Biochemist: The target is a DarT domain-containing protein from Peptococcaceae, possibly just one domain of it. What is the site like?

Structural biologist: It combines helices, strands and loops, with hydrophobic side chains among charged ones. All the structures and binding effects here come from computation, and none from measurement.

Biochemist: The target sequence is: MQIMYHLSTKNLLPQILEEGIKMSEKDILPRIYLTDDRQWILKMAEFFTGLNKDIPKEELIIIELDISEISTNPDDMPVDFLPKQWDQSTKNEYPHHCFFTSEDIPISRIIKIYDLYGKHLVSPLQ

The starting design, a 94-residue minibinder, is: MSIKEIIRKVFESDPREEALELAREHREDLEEAGEEFDEEVRALFAELNRLAQEIAADPNVPDATVRRFRAVQFQILAALIGEEEFWKSVYPLR

One variant replaces binder Phe86 to Asp and Trp87 to Ser. Both original rings touch target Met77 and Phe81, and Trp87 also reaches Phe47, Leu51, Leu82 and Pro83. Does predicted binding strengthen or weaken?

Structural biologist: It weakens, and no reliable pose emerges. Small polar side chains probably leave that hydrophobic patch uncovered, though I cannot apportion the blame. The start remains the running best.

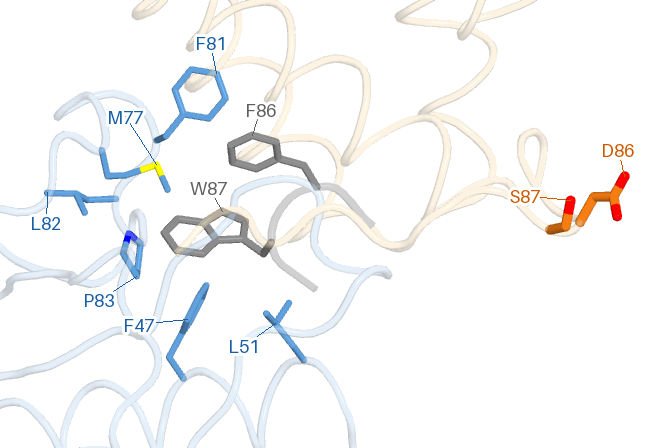
Phe86 to Asp and Trp87 to Ser, laid onto the earlier pose near target Met77 and Phe81, with old side chains gray, new ones orange and target residues blue. These views use one predicted model apiece and draw its polar contacts as dashes; the description keeps to bonds found in a majority of the models.

Biochemist: Binder Tyr91 lies against target Tyr33, Met44, Phe48 and Met77, and hydrogen-bonds to Asp75 and Tyr94. Does Tyr91 to Leu keep, gain or lose binding?

Structural biologist: It likely loses binding, and its placement is uncertain. Leucine is hydrophobic but offers neither the ring nor the hydroxyl that this pocket seems to use.

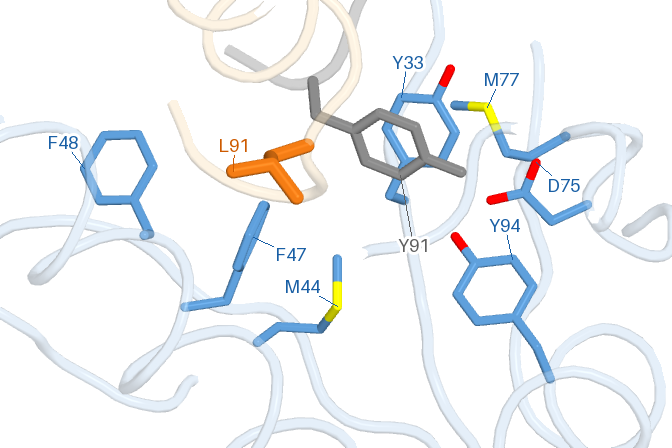
Tyr91 to Leu among target Tyr33, Phe48, Asp75 and Tyr94.

Biochemist: Should I worry about Phe74 to Leu with Lys88 to Gln? Binder Phe74 rests on target Leu29, Met77 and Pro78, and binder Lys88 on target Asn52.

Structural biologist: Yes, binding is predicted to worsen. Without a trustworthy pose, I cannot say whether the smaller side chain or the lost charge is responsible.

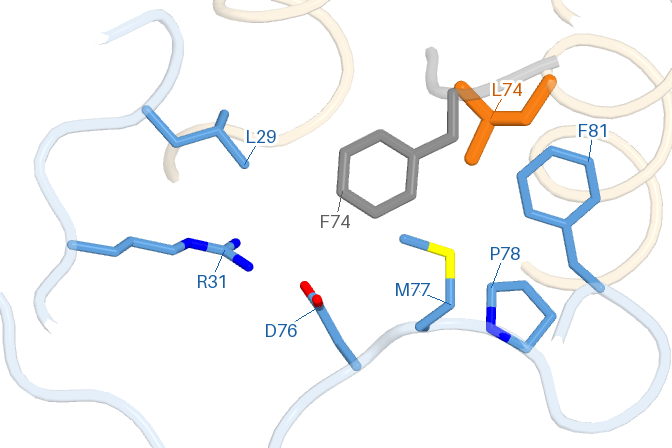
Phe74 to Leu near target Leu29, Met77 and Pro78.

Biochemist: Would Phe74 to Arg, giving up the same ring contacts, destabilise the complex?

Structural biologist: Yes, it likely does, and no clear arrangement is found. A positive charge probably suits neither that hydrophobic surface nor nearby target Arg31.

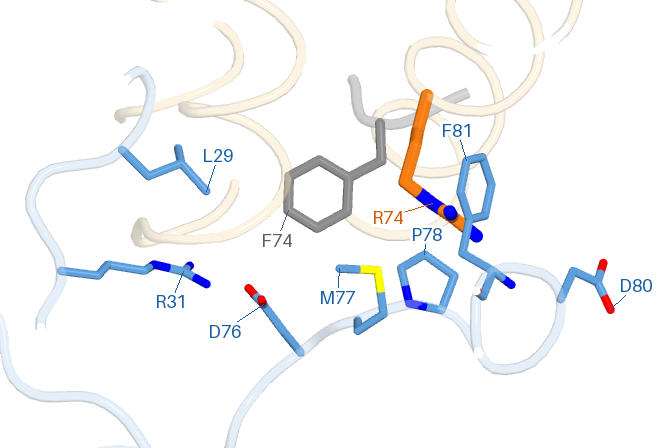
Phe74 to Arg, laid onto the earlier pose near target Leu29, Arg31 and Met77.

Biochemist: Binder Ala71 touches target Pro78. Is Ala71 to Val predicted to strengthen or weaken binding?

Structural biologist: Neither; predicted binding stays about the same. Valine still touches Pro78, and binder Arg42 picks up target Ile28. There seems to be room for the extra bulk but little reward, so alanine stays.

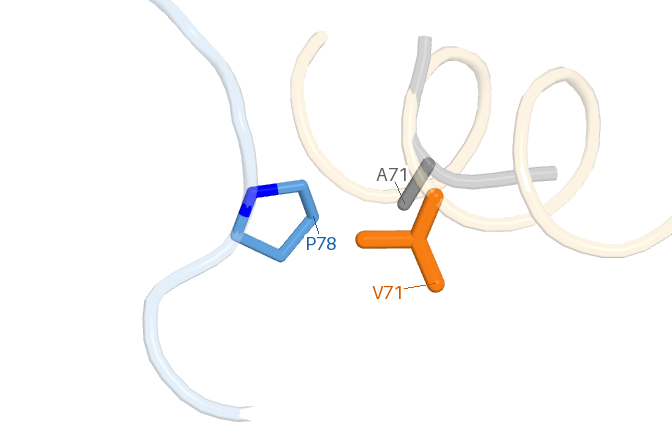
Ala71 to Val beside target Pro78.

Biochemist: Binder Arg94 makes backbone hydrogen bonds with target His6 and Ser8, touches Ser24 and forms a salt bridge with Asp27. Does Arg94 to Lys keep, gain or lose binding?

Structural biologist: It likely keeps it, although the pose is doubtful. Lysine retains the charge and the backbone, which may suffice. The running best is unchanged.

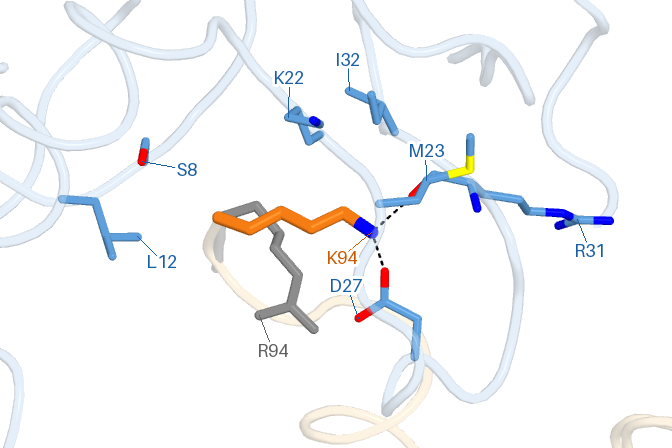
Arg94 to Lys near target Ser8 and Asp27.

Biochemist: Could Phe74 to Leu with Trp87 to Leu wreck binding? Phe74 covers target Leu29, Met77 and Pro78, while Trp87 spans the patch from target Phe47 and Leu51 to Met77 and Phe81 through Pro83.

Structural biologist: No, predicted binding improves greatly, and this becomes the running best. The pose shifts: Leu74 meets target Pro78 and Phe81, and Leu87 keeps Leu51, Met77 and Phe81. The binder's first helix joins in, with Lys4 and Ile7 on target Ile28 and Arg8 on target Leu29. Binder Leu77 leaves target Ile28, and binder Arg70 no longer sits near the like charge of target Arg31. The smaller pair may let the binder settle differently, but neither replacement can take sole credit.

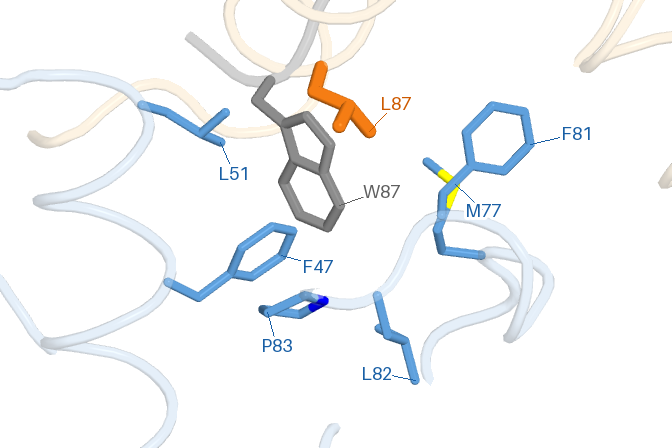
Trp87 to Leu near target Leu51, Met77 and Phe81.

Biochemist: Binder Ile7 now leans on target Ile28. Would Ile7 to Ser destabilise the complex?

Structural biologist: Yes, the prediction is much worse and gives no dependable pose. Serine is probably too small and polar to cover that isoleucine.

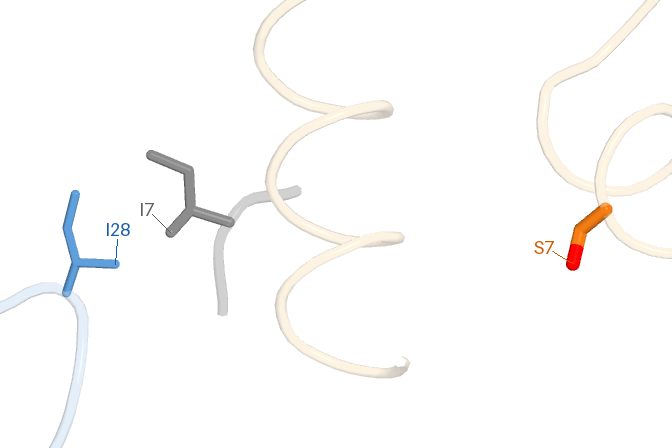
Ile7 to Ser, laid onto the earlier pose beside target Ile28.

Biochemist: Binder Phe86 contacts target Met77 and Phe81, and binder Leu93 nestles among target Leu7, Thr9, Phe48, Asn52, Ile55 and Leu60. Do Phe86 to Leu and Leu93 to Asn together strengthen or weaken binding?

Structural biologist: They are predicted to weaken it greatly, leaving the pose unresolved. An amide in a largely hydrophobic pocket is a plausible cause, but losing the ring may matter too.

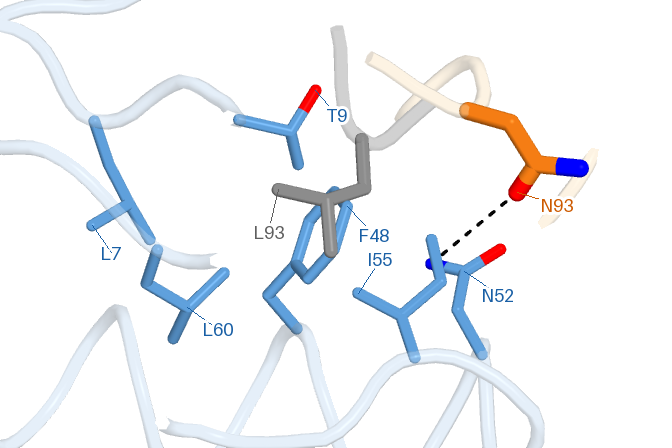
Leu93 to Asn among target Leu7, Phe48, Ile55 and Leu60.

Biochemist: Binder Lys4 touches target Ile28. Does Lys4 to Phe keep, gain or lose binding?

Structural biologist: It likely loses a great deal, with no convincing pose. The original contact doesn't explain why, since a ring could also pack against isoleucine.

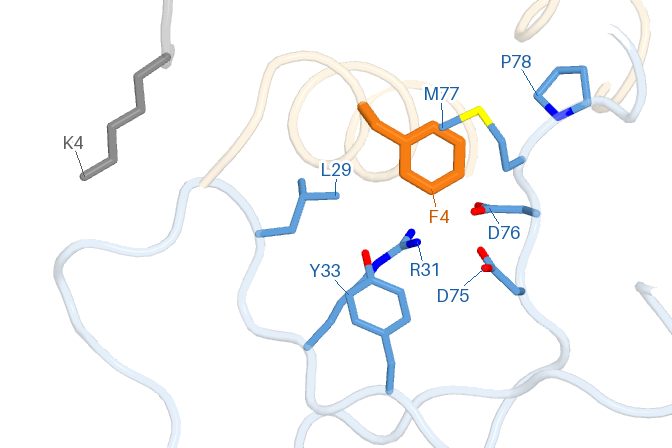
Lys4 to Phe, laid onto the earlier pose with target Leu29, Asp76 and Met77.

Biochemist: Should I worry about Leu93 to Trp, in the pocket lined by target Leu7, Phe48, Ile55 and Leu60?

Structural biologist: Yes, binding is predicted to worsen sharply. Tryptophan keeps most of leucine's neighbours, trading target Asn52 for Ser8. Binder Arg94 now touches target Met23 and hydrogen-bonds to the backbone of target Leu29 and Arg31. The large ring may distort the binder's tail, and the added contacts don't compensate.

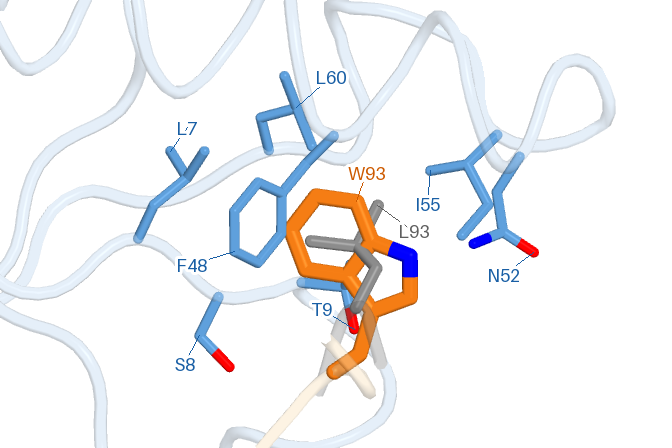
Leu93 to Trp among target Leu7, Ser8, Phe48 and Leu60.

Biochemist: Binder Leu87 sits on target Leu51, Met77 and Phe81. Would Leu87 to Ile destabilise the complex?

Structural biologist: Yes, likely by a wide margin, and its placement is unclear. The two are isomers, so I suspect shape: isoleucine branches closer to the backbone, which may spoil the fit or strain the helix.

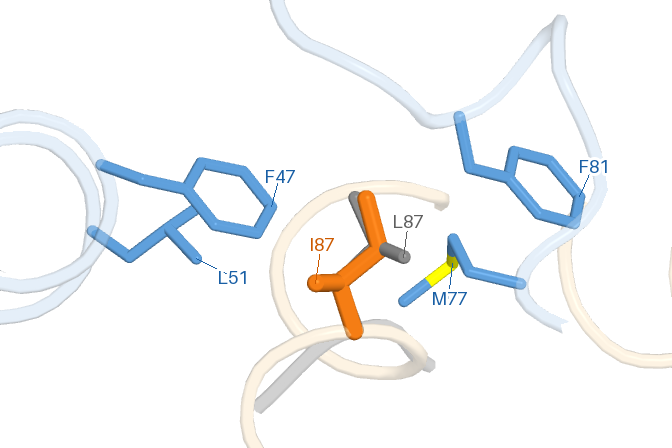
Leu87 to Ile near target Leu51, Met77 and Phe81.

Biochemist: Binder Arg8 touches target Leu29. Binder Tyr91 now contacts target Tyr33, Phe47, Phe48 and Met77, still hydrogen-bonding to Asp75 and Tyr94. Do Arg8 to Gln and Tyr91 to His together strengthen or weaken binding?

Structural biologist: They are predicted to weaken it severely, and no firm pose results. Histidine, like leucine, may fail to reach tyrosine's polar partners, though the shorter side chain at position 8 could contribute.

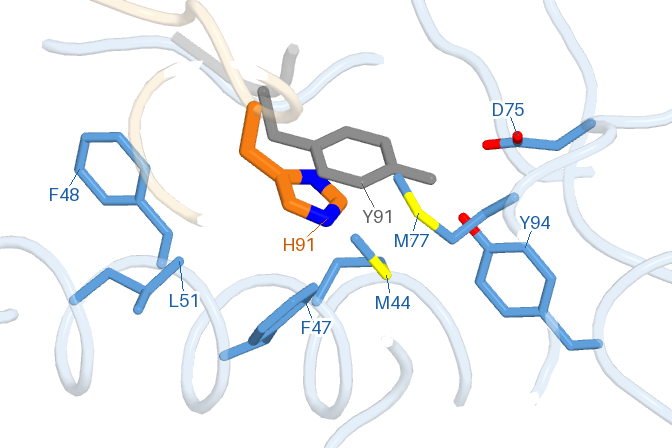
Tyr91 to His near target Phe48, Asp75 and Tyr94.

Biochemist: Binder Gln75 hydrogen-bonds to target Asp80 and touches Phe81. Binder Val90 touches target Met77 and makes a backbone hydrogen bond with Tyr33. Does Gln75 to Trp with Val90 to Met keep, gain or lose binding?

Structural biologist: It likely loses much of it, and I have no reliable pose to inspect. Either larger side chain could crowd the interface, and tryptophan may forfeit the bond to Asp80.

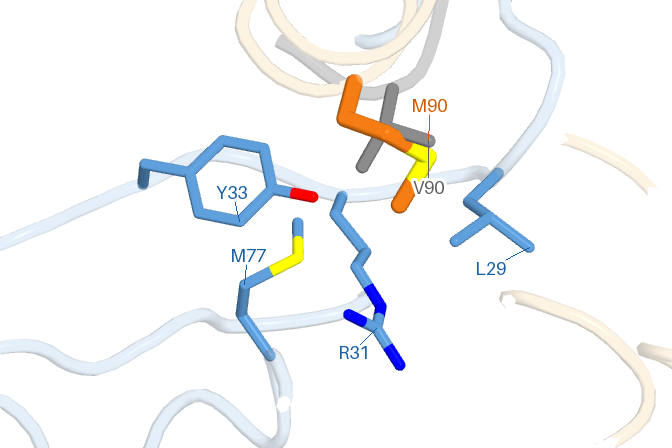
Val90 to Met near target Tyr33 and Met77.

Biochemist: Is there cause for worry in Gln75 to Glu with Ala78 to Gly? Both original residues touch target Phe81, and Gln75 has that bond to target Asp80.

Structural biologist: Yes, predicted binding is far worse, with the arrangement uncertain. Glutamate may repel Asp80, while glycine removes a packing methyl and may loosen the helix. Either could account for it.

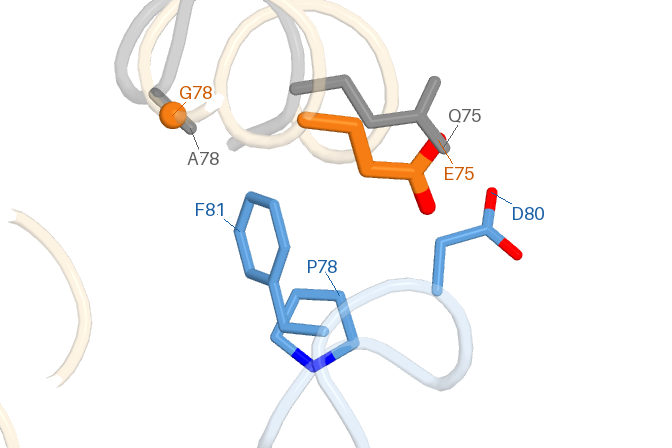
Gln75 to Glu and Ala78 to Gly near target Asp80 and Phe81.

Biochemist: Binder Leu74 rests on target Pro78 and Phe81. Would Leu74 to Phe, restoring the original residue, destabilise the complex?

Structural biologist: Yes, it likely does. The ring contacts target Leu29, Asp76, Met77 and Pro78, and binder Val90 reaches target Leu29. However, binder Lys4, Ile7 and Arg8 lose their contacts, and binder Arg70 again approaches target Arg31. This isolates a benefit of Leu74 when Leu87 is present, probably because it leaves room for the first helix.

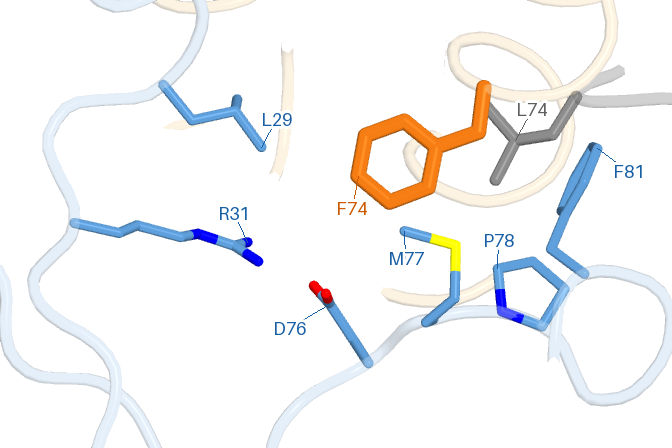
Leu74 to Phe near target Leu29, Met77, Pro78 and Phe81.

Biochemist: His26, in the binder's second helix, has no consistent contact with the target. Does His26 to Leu strengthen or weaken binding?

Structural biologist: It is predicted to strengthen it, and this becomes the running best. Leucine has no lasting target contact either, but binder Glu84 gains a salt bridge with target Lys53. The effect is presumably indirect, perhaps through the binder's own packing.

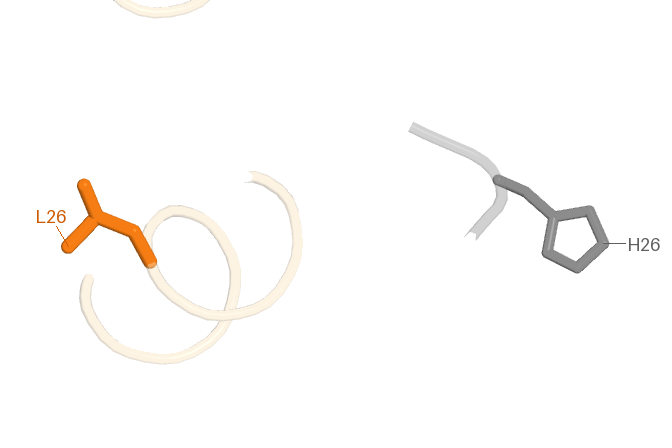
His26 to Leu, with the old binder laid onto the new pose and no target residue close enough to draw.

Biochemist: Does Leu74 to Ala, shortening the side chain on target Pro78 and Phe81, keep, gain or lose binding?

Structural biologist: It likely loses binding. Alanine retains only Phe81. Binder Phe11 and Phe86 come off target Met77, and binder Ser89 off target Ile28, although binder Lys88 gains a hydrogen bond to the backbone of target Leu51. Alanine seems too small here, as phenylalanine seems too large.

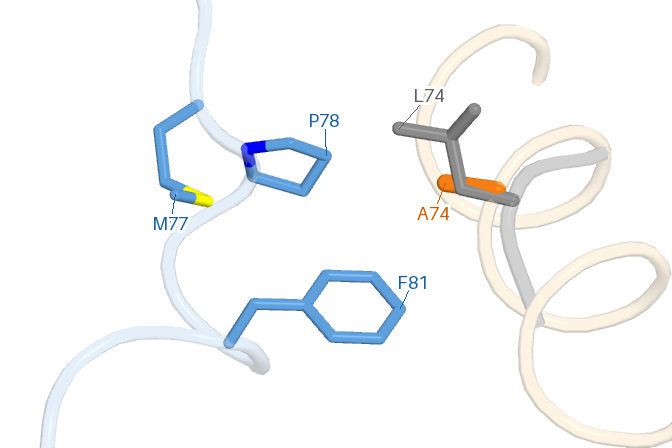
Leu74 to Ala near target Met77, Pro78 and Phe81.

Biochemist: Binder Phe11 lies on target Leu29, Asp76 and Met77. Should Phe11 to Arg worry me?

Structural biologist: Yes, binding is predicted to worsen greatly. Arginine instead touches target Glu25 and Ile28 and hydrogen-bonds to the backbone of Asp27. Binder Val10 gains target Leu29, but binder Lys4 and Arg8 lose target Ile28. The charged side chain probably abandons the ring's seat and displaces the helix.

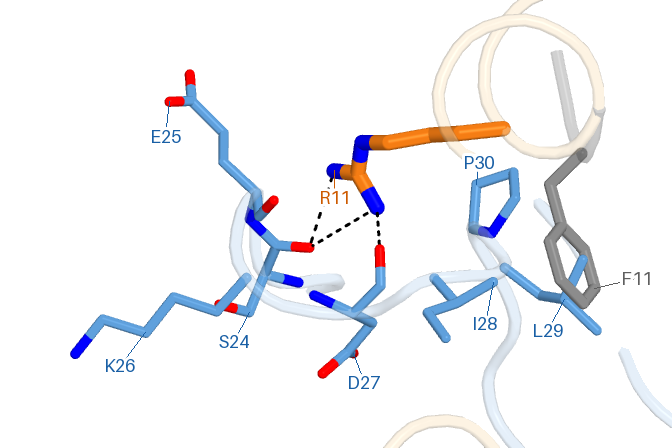
Phe11 to Arg near target Glu25, Asp27 and Ile28, with the old binder laid onto the new pose.

Biochemist: Which design comes out best overall?

Structural biologist: The one carrying His26 to Leu, Phe74 to Leu and Trp87 to Leu. It has a confidently modelled interface and is predicted to bind far better than the start. Its sequence is: MSIKEIIRKVFESDPREEALELARELREDLEEAGEEFDEEVRALFAELNRLAQEIAADPNVPDATVRRFRAVQLQILAALIGEEEFLKSVYPLR

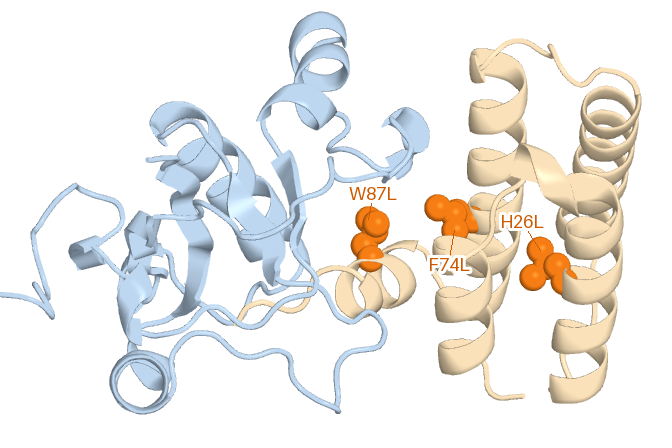
The final complex, with the target pale blue, the binder pale orange and side chains that differ from the start as orange spheres.

Biochemist: What does this target want from a binder?

Structural biologist: The predictions favor well-fitted hydrophobic cover around target Leu51, Met77, Pro78 and Phe81, supplied by leucines at binder positions 74 and 87 alongside Phe86 and Ala78. They favor the binder's first helix against target Ile28 and Leu29, using Lys4, Ile7, Arg8 and Phe11. In the binder's tail, they favor Tyr91, with its ring packed and its hydroxyl near target Asp75 and Tyr94, and a leucine-sized side chain at 93. Binder Gln75, Glu84 and Arg94 add polar links to target Asp80, Lys53 and Asp27, and Leu26 seems to help from outside the interface.

Position 71 appears to tolerate valine, and 94 perhaps lysine. The predictions argue against polar or charged side chains at 7, 11 and 74, too little bulk at 74, isoleucine at 87, and large rings at 4, 74 or 93, even where a ring adds contacts.